Engineer: The target is 5-hydroxyisourate hydrolase from Pseudomonadota.

Target sequence: MADTQPGSGRLTTHVLDTARGVPARDLELVLHRLEGDRRELAGEGRTNHDGRCDAPLLDGAAFRHGTYEITFFCGPYFDAQGVAPAQPKFLDDVVIRFGISEDRHYHVPLLLSPFGYSTYRGS

Starting antibody Fv: VH: QVQLVQSGAEVKKPGSSVKVSCKASGGQSNEYAVSWVRQAPGQGLEYLGEVIIIDGTTNYNKKFKGRVTITADKSTSTAYMELSSLRSEDTAVYYCARRRYYGGSSILLSYYWGQGTMVTVSS VL: DVVMTQSPLSLPVTLGQPASISCRSSQSLVDSKGNNLLNWFQQRPGQSPRRLIYKAQKLESGVPDRFSGSGSGTDFTLKISRVEAEDVGVYYCMQLLQKVHTFGQGTKLEIK

In silico complex, binder last:
Amino acid sequence: MADTQPGSGRLTTHVLDTARGVPARDLELVLHRLEGDRRELAGEGRTNHDGRCDAPLLDGAAFRHGTYEITFFCGPYFDAQGVAPAQPKFLDDVVIRFGISEDRHYHVPLLLSPFGYSTYRGS
Amino acid sequence: QVQLVQSGAEVKKPGSSVKVSCKASGGQSNEYAVSWVRQAPGQGLEYLGEVIIIDGTTNYNKKFKGRVTITADKSTSTAYMELSSLRSEDTAVYYCARRRYYGGSSILLSYYWGQGTMVTVSS
Amino acid sequence: DVVMTQSPLSLPVTLGQPASISCRSSQSLVDSKGNNLLNWFQQRPGQSPRRLIYKAQKLESGVPDRFSGSGSGTDFTLKISRVEAEDVGVYYCMQLLQKVHTFGQGTKLEIK
């Protein structure tokens, strides 16, 4: 199986509202692939009641090695929760840049509060 | 929460122009598209066109044959729609709507609608 | 241009009964990824439109689950399983296949 085979892995995310201790529901996000100077839209999602997307952000032939960014639209989420009304918000759009270098499952979650966030590579 | 506030009602004579504004409150990034839709009294919705804020790209409904100009001012978070050579048939409520835009057909993302602006064209 | 045709244009419904609205496009709304690029909007009297359904079948946040969308390609349906008084208004389908979007004529739902 050569490196030209379509990807066999997948990319997923999960958003937890750590200030409230619940999944972040109805949070919108987009995924871009970075190739040289190009920033190509590769996927989009909206978190469900568990704070997850109903489908992977990448799977099947769309899964490819490279550099990616997930942009999480946290500002509208905070507005919907009635928190962090200041303008501009301290956290509004949260961007996580990461690399995919293996044919495996990549889980890139967001632990989110109005004044802090964390991410990691999960399983 | 994002609110779109449109300029007030206008009464115009045939042959003149109108410019309707649509201001987003709450501070925002520049990654939006602003669309304009109108509704004549007792009739359905009609799409006029859009502007993509980040690069200024516009897409217009050809029915209006260049009478519509849609612009945006990033510094004030305000979009504008100008309709020239007004006719009595242009009497309608004009709505702005905004959605996040990151390229492609990003149809998951939420729409926010303005309250509408009544434009009356009479001699 | 993609033409969107709705039926019926007027829909009187008894409170608590189901309602069904049809939308047909002049060409397939399926994109290269298999998505149906069709939205449904509701406009209550005196209000701005709001999105109910996206991708033909996905329920917008905050929309009651008595609303559902189905269909593919050129034929689409919006259903309300049990009509409530608050459902009065005009319903529009809209295609997003082309950059210049087009709406159906609208279906006016009334309680009889």

Analyst: Every structure and effect described here comes from computational prediction, and none from measurement.

Engineer: Numbering sequentially along each chain, what does heavy G104→M in CDR-H3 do?

Analyst: The modelled interface is about as good as before, so the starting design remains the parent. The glycine only grazes target L41, and methionine finds no stable partner, while heavy Y102 loses its backbone hydrogen bond to target H32. The added side chain appears to have little to hold.

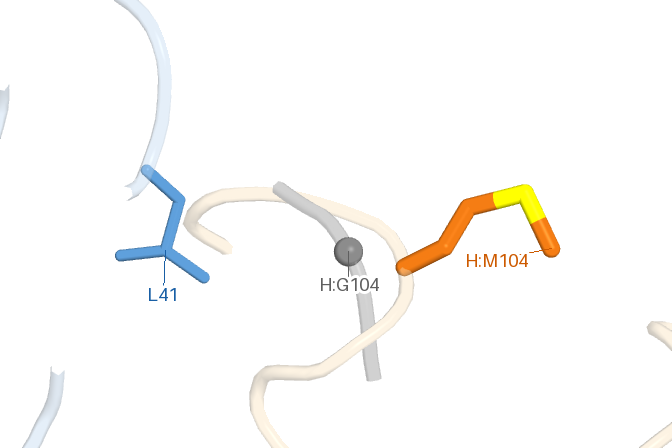
Heavy G104→M is shown near target L41, with the old side chain gray, the new one orange and target residues blue. Throughout, dashed lines are the polar contacts of just the one model drawn; the description keeps to bonds found in a majority of the models.

Engineer: What about heavy R100→K together with heavy L108→G, both in CDR-H3?

Analyst: The calculation disfavors the pair. In the parent, heavy R100 rests against target F73 and forms a salt bridge with target D93. Heavy L108 lies against target E44 and G45, with a backbone hydrogen bond to target R46. The candidate cannot be placed reliably. Lysine keeps the charge but lacks arginine's flat guanidinium group, and glycine removes packing surface, so either could be responsible.

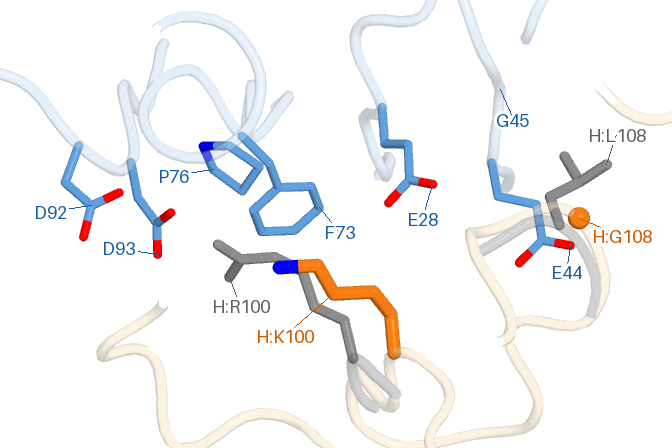
Heavy R100→K and L108→G are shown with target E28, E44, G45, F73 and D93.

Engineer: How does heavy G103→F in CDR-H3 fare with light Y54→T in the framework?

Analyst: The modelled interface deteriorates. Heavy G103 only brushes target L41, and light Y54 only brushes target R46. Those faint contacts do not explain the loss, and the candidate's position on the target is too uncertain to reveal new ones.

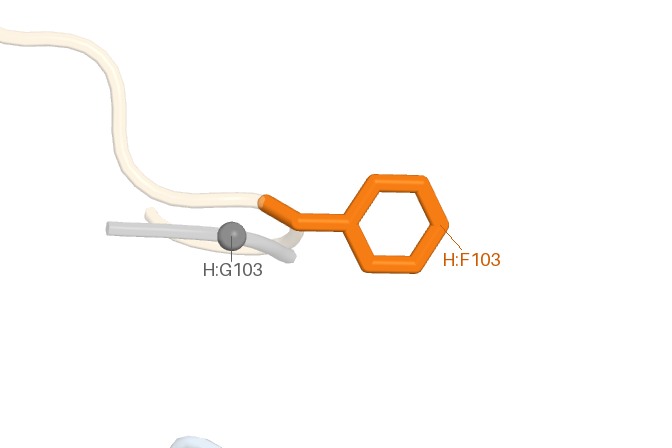
Heavy G103→F is shown, with no target residue near enough to draw.

Engineer: And heavy R100→F by itself?

Analyst: It is disfavored by the calculation, and no dependable binding arrangement emerges. Phenylalanine could in principle pack against target F73, but it cannot replace the salt bridge to target D93. That suggests a nonpolar surface alone is insufficient here.

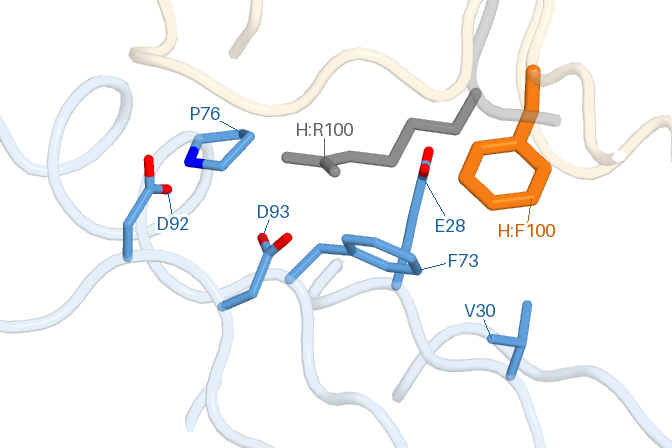
Heavy R100→F is shown among target E28, V30, F73 and D93.

Engineer: What happens with light Y54→K and, in CDR-L2, light S61→T?

Analyst: This candidate is disfavored relative to the parent. Light S61 originally hydrogen-bonds to target D26, and light Y54 sits at the edge of target R46. The new contacts are unresolved. Lysine might bring a repelling charge toward that arginine, or threonine's methyl group might disturb the hydrogen bond, but the effects cannot be separated.

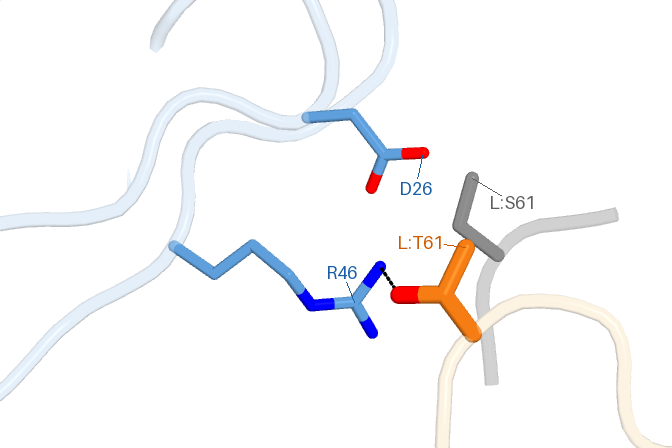
Light S61→T is shown beside target D26 and R46.

Engineer: Back in CDR-H3, what does heavy L109→K do?

Analyst: The modelled interface deteriorates sharply. The leucine nestles against target E28, V30 and F73, whereas the lysine variant has no well-defined placement. Valine and phenylalanine offer a hydrophobic surface, and burying a charge there is probably costly even with a glutamate nearby.

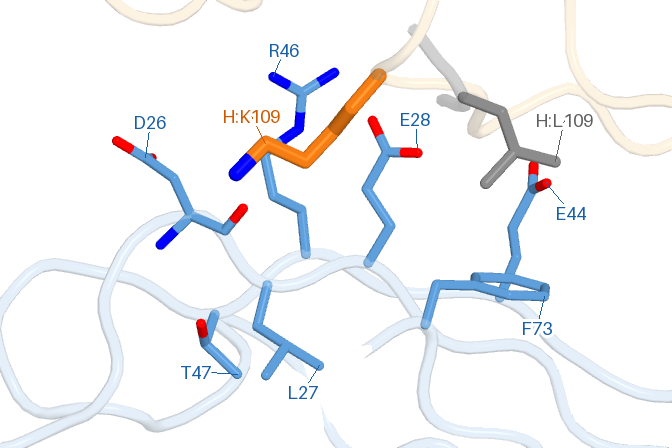
Heavy L109→K is overlaid on the parent's pose near target E28, E44, R46 and F73.

Engineer: Suppose heavy L109→K comes with heavy Y102→Q in the same loop?

Analyst: That combination is strongly disfavored too, and its docking is uncertain. Heavy Y102 normally covers target V30, H32 and F73, and glutamine lacks its aromatic face. However, the lysine alone already causes a large loss, so this says little about the glutamine.

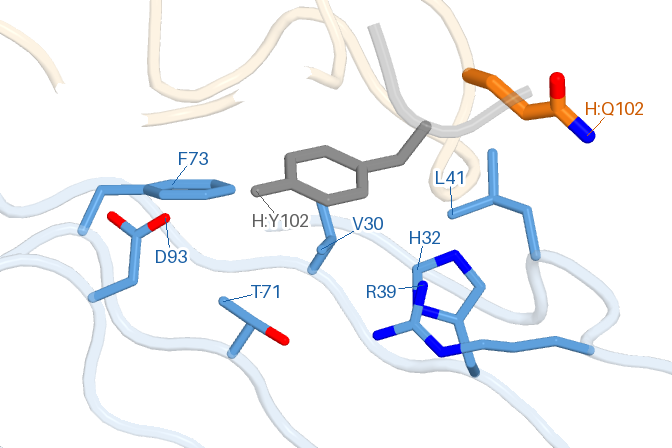
Heavy Y102→Q is overlaid on the parent's pose near target V30, H32, T71 and F73.

Engineer: What about heavy G103→Y with heavy L108→R?

Analyst: The modelled interface deteriorates greatly. A large ring replaces a glycine that hardly reaches target L41, and a charged side chain replaces the leucine lying against target E44 and G45. Either might upset the fit of the loop, but without a trustworthy pose the cause stays open.

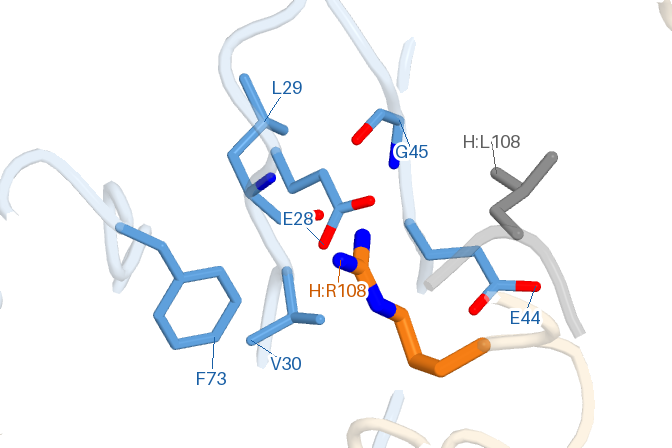
Heavy L108→R is overlaid on the parent's pose near target E28, V30, E44 and G45.

Engineer: And heavy G103→R alone?

Analyst: The calculation favors it, and it becomes the parent. Where glycine only skimmed target L41, arginine lies along target H32 and R39 and forms a salt bridge with target E69. Those gains apparently outweigh the like charge of target R39.

The pose also shifts. Heavy R100 trades its salt bridge with target D93 for one with target E28. Heavy Y102 gains packing and a hydrogen bond with target T71 while losing its backbone bond to target H32, and heavy L108 loses its packing against target E44. Position 103 can evidently accept a large side chain, so bulk alone is an unlikely explanation for the earlier aromatic candidates.

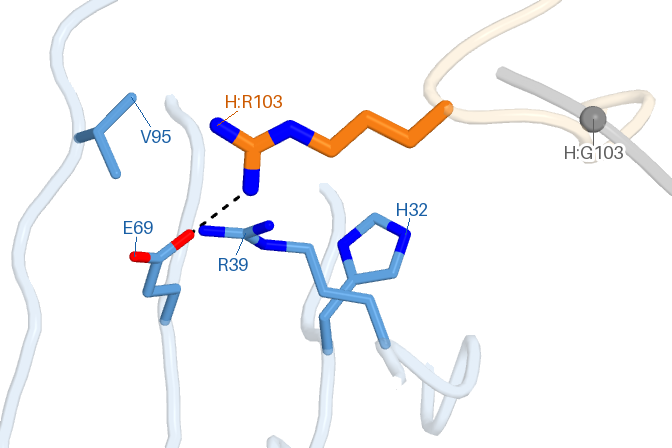
Heavy G103→R is shown with target H32, R39, E69 and V95, with the old binder overlaid on the new pose.

Engineer: On that parent, how does heavy Q28→W in CDR-H1 fare?

Analyst: The modelled interface deteriorates. The glutamine sits against target D92, and with tryptophan the antibody has no clear placement. A flexible polar side chain may suit that acidic neighbor better than a bulky ring does.

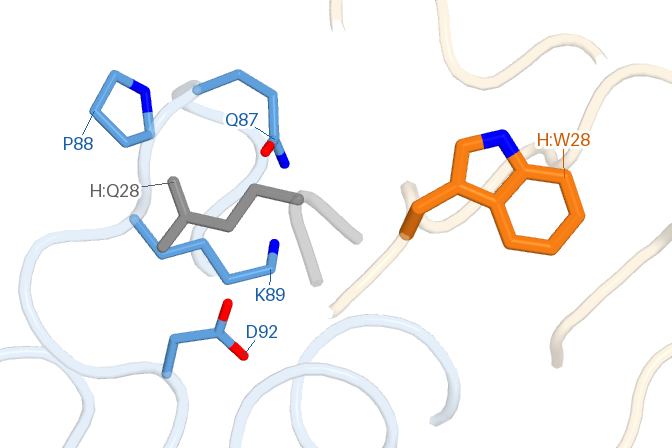
Heavy Q28→W is overlaid on the parent's pose near target Q87, P88, K89 and D92.

Engineer: What does heavy R100→S do?

Analyst: It is heavily disfavored by the calculation, leaving the pose in doubt. In this parent, the arginine pairs with target E28 and leans on target F73. Serine is uncharged and probably too short for either role. Together with the phenylalanine result, this points to a need for both reach and positive charge.

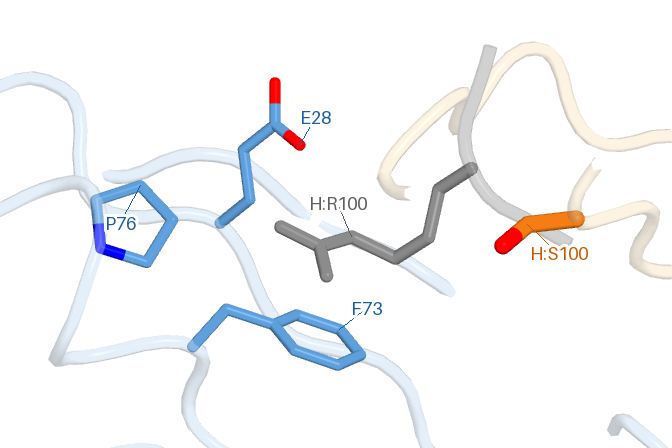
Heavy R100→S is shown with target E28, F73 and P76.

Engineer: How about heavy S105→H, also in CDR-H3?

Analyst: The modelled interface improves, and the histidine is carried forward. Both side chains contact target L41, though the ring may offer it more surface. Elsewhere, light K33 gains a salt bridge to target E40, while heavy R100 loses its bridge to target E28. With that exchange, no single contact clearly accounts for the gain.

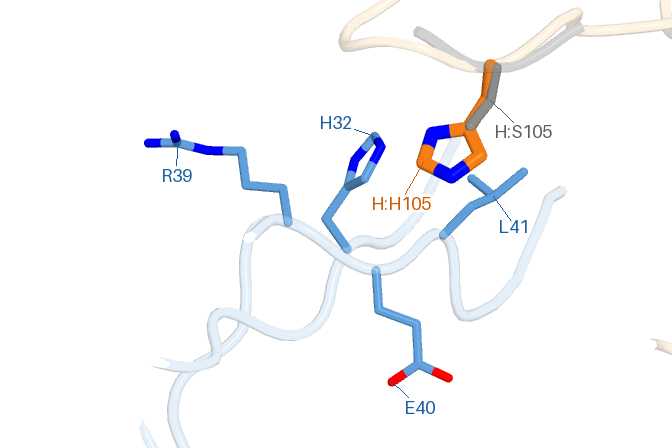
Heavy S105→H is shown with target H32, R39, E40 and L41.

Engineer: Further along the loop, what happens with heavy S110→R?

Analyst: This candidate is favored and takes over as the parent. Serine offers a hydrogen bond to target E28. Arginine forms salt bridges with target D26 and E28, hydrogen-bonds to the backbone of target D26, and lies against target E28 and R46. Heavy R100 also regains its bridge to target E28. The acidic pair seems to compensate for bringing a positive charge close to target R46.

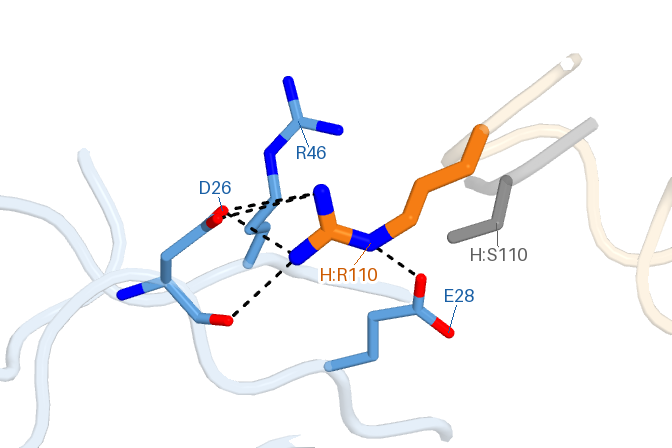
Heavy S110→R is shown with target D26, E28 and R46.

Engineer: What about heavy L108→N together with light S61→E?

Analyst: The modelled interface improves, so both substitutions join the parent. Heavy position 108 only grazes target E44, whether leucine or asparagine. Light S61 by now has just a marginal contact with target R46, whereas glutamate makes a salt bridge with target R25. Heavy R100 also gains packing against target E28, and heavy L109 against target R46. The new charge pair is a plausible contributor, but neither substitution is seen alone.

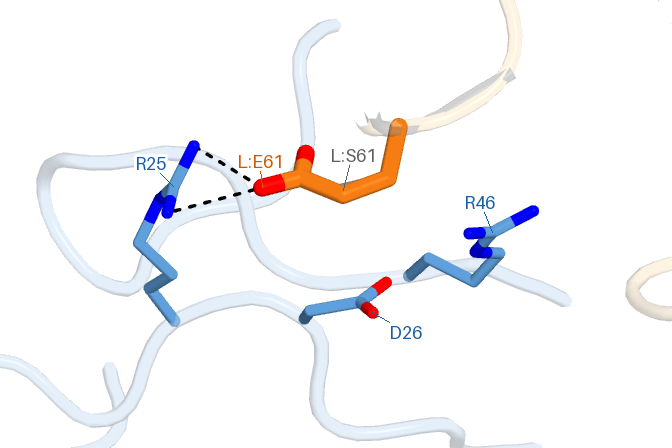
Light S61→E is shown with target R25, D26 and R46, with the old binder overlaid on the new pose.

Engineer: And heavy R110→S in this background?

Analyst: The calculation disfavors the reversal, so arginine stays. Serine hydrogen-bonds to target E28 but gives up the salt bridges to target D26 and E28 and the bond to the target backbone. The packing just gained by heavy R100 and L109 also disappears, although light E61 now rests against target D26. Comparisons in both directions thus support arginine beside this acidic pair.

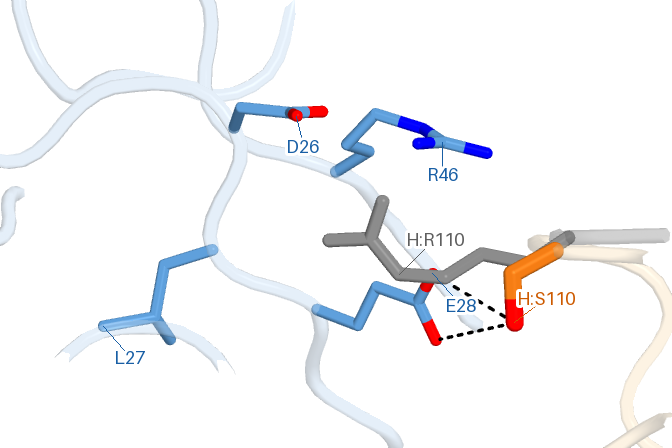
Heavy R110→S is shown with target D26, L27, E28 and R46.

Engineer: What does heavy G27→R in CDR-H1 do?

Analyst: The calculation is essentially indifferent, and the parent is kept. Glycine just brushes target Q87, while arginine forms a salt bridge with target D92, and light E61 gains contact with target D26. The contacts do not explain the lack of benefit, though the cost of desolvating and ordering a long side chain may offset the bridge.

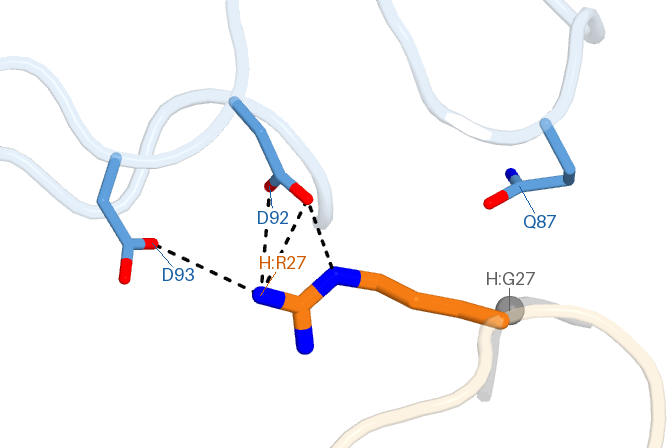
Heavy G27→R is shown with target Q87, D92 and D93.

Engineer: Which design comes out best overall?

Analyst: It is the one carrying heavy G103→R, S105→H, L108→N and S110→R, plus light S61→E. The calculation favors it over the start by a wide margin and predicts its interface with confidence.

Its sequence is: VH: QVQLVQSGAEVKKPGSSVKVSCKASGGQSNEYAVSWVRQAPGQGLEYLGEVIIIDGTTNYNKKFKGRVTITADKSTSTAYMELSSLRSEDTAVYYCARRRYYRGHSINLRYYWGQGTMVTVSS VL: DVVMTQSPLSLPVTLGQPASISCRSSQSLVDSKGNNLLNWFQQRPGQSPRRLIYKAQKLEEGVPDRFSGSGSGTDFTLKISRVEAEDVGVYYCMQLLQKVHTFGQGTKLEIK

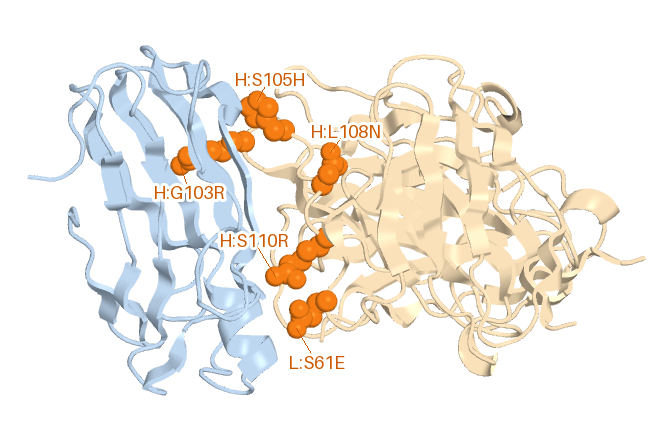
The whole final complex is shown with the target pale blue, the binder pale orange and the side chains that differ from the start as orange spheres.

Engineer: So what does this target want from a binder?

Analyst: The predictions favor a CDR-H3 that covers the target's strands with nonpolar side chains and reaches their acidic residues with arginines. Aromatic heavy Y102 lies over target V30, H32, T71 and F73, hydrogen-bonding to the threonine. Heavy I107 meets target V30 and L41, heavy H105 meets target E40 and L41, and heavy L109 sits against target E28 and E44 through R46. Heavy R100 pairs with target E28, heavy R103 with target E69, and heavy R110 with target D26 and E28.

The light chain adds complementary charges, with light K55 at target E44, light E60 at target R46 and light E61 at target R25.

The predictions argue most strongly against lysine at heavy 109 and serine at heavy 100, and also against phenylalanine at heavy 100 and tryptophan at heavy 28. Methionine at heavy 104 and arginine at heavy 27 bring no clear gain. The favored charges have an opposite partner within reach, but a new salt bridge alone does not ensure a better modelled interface.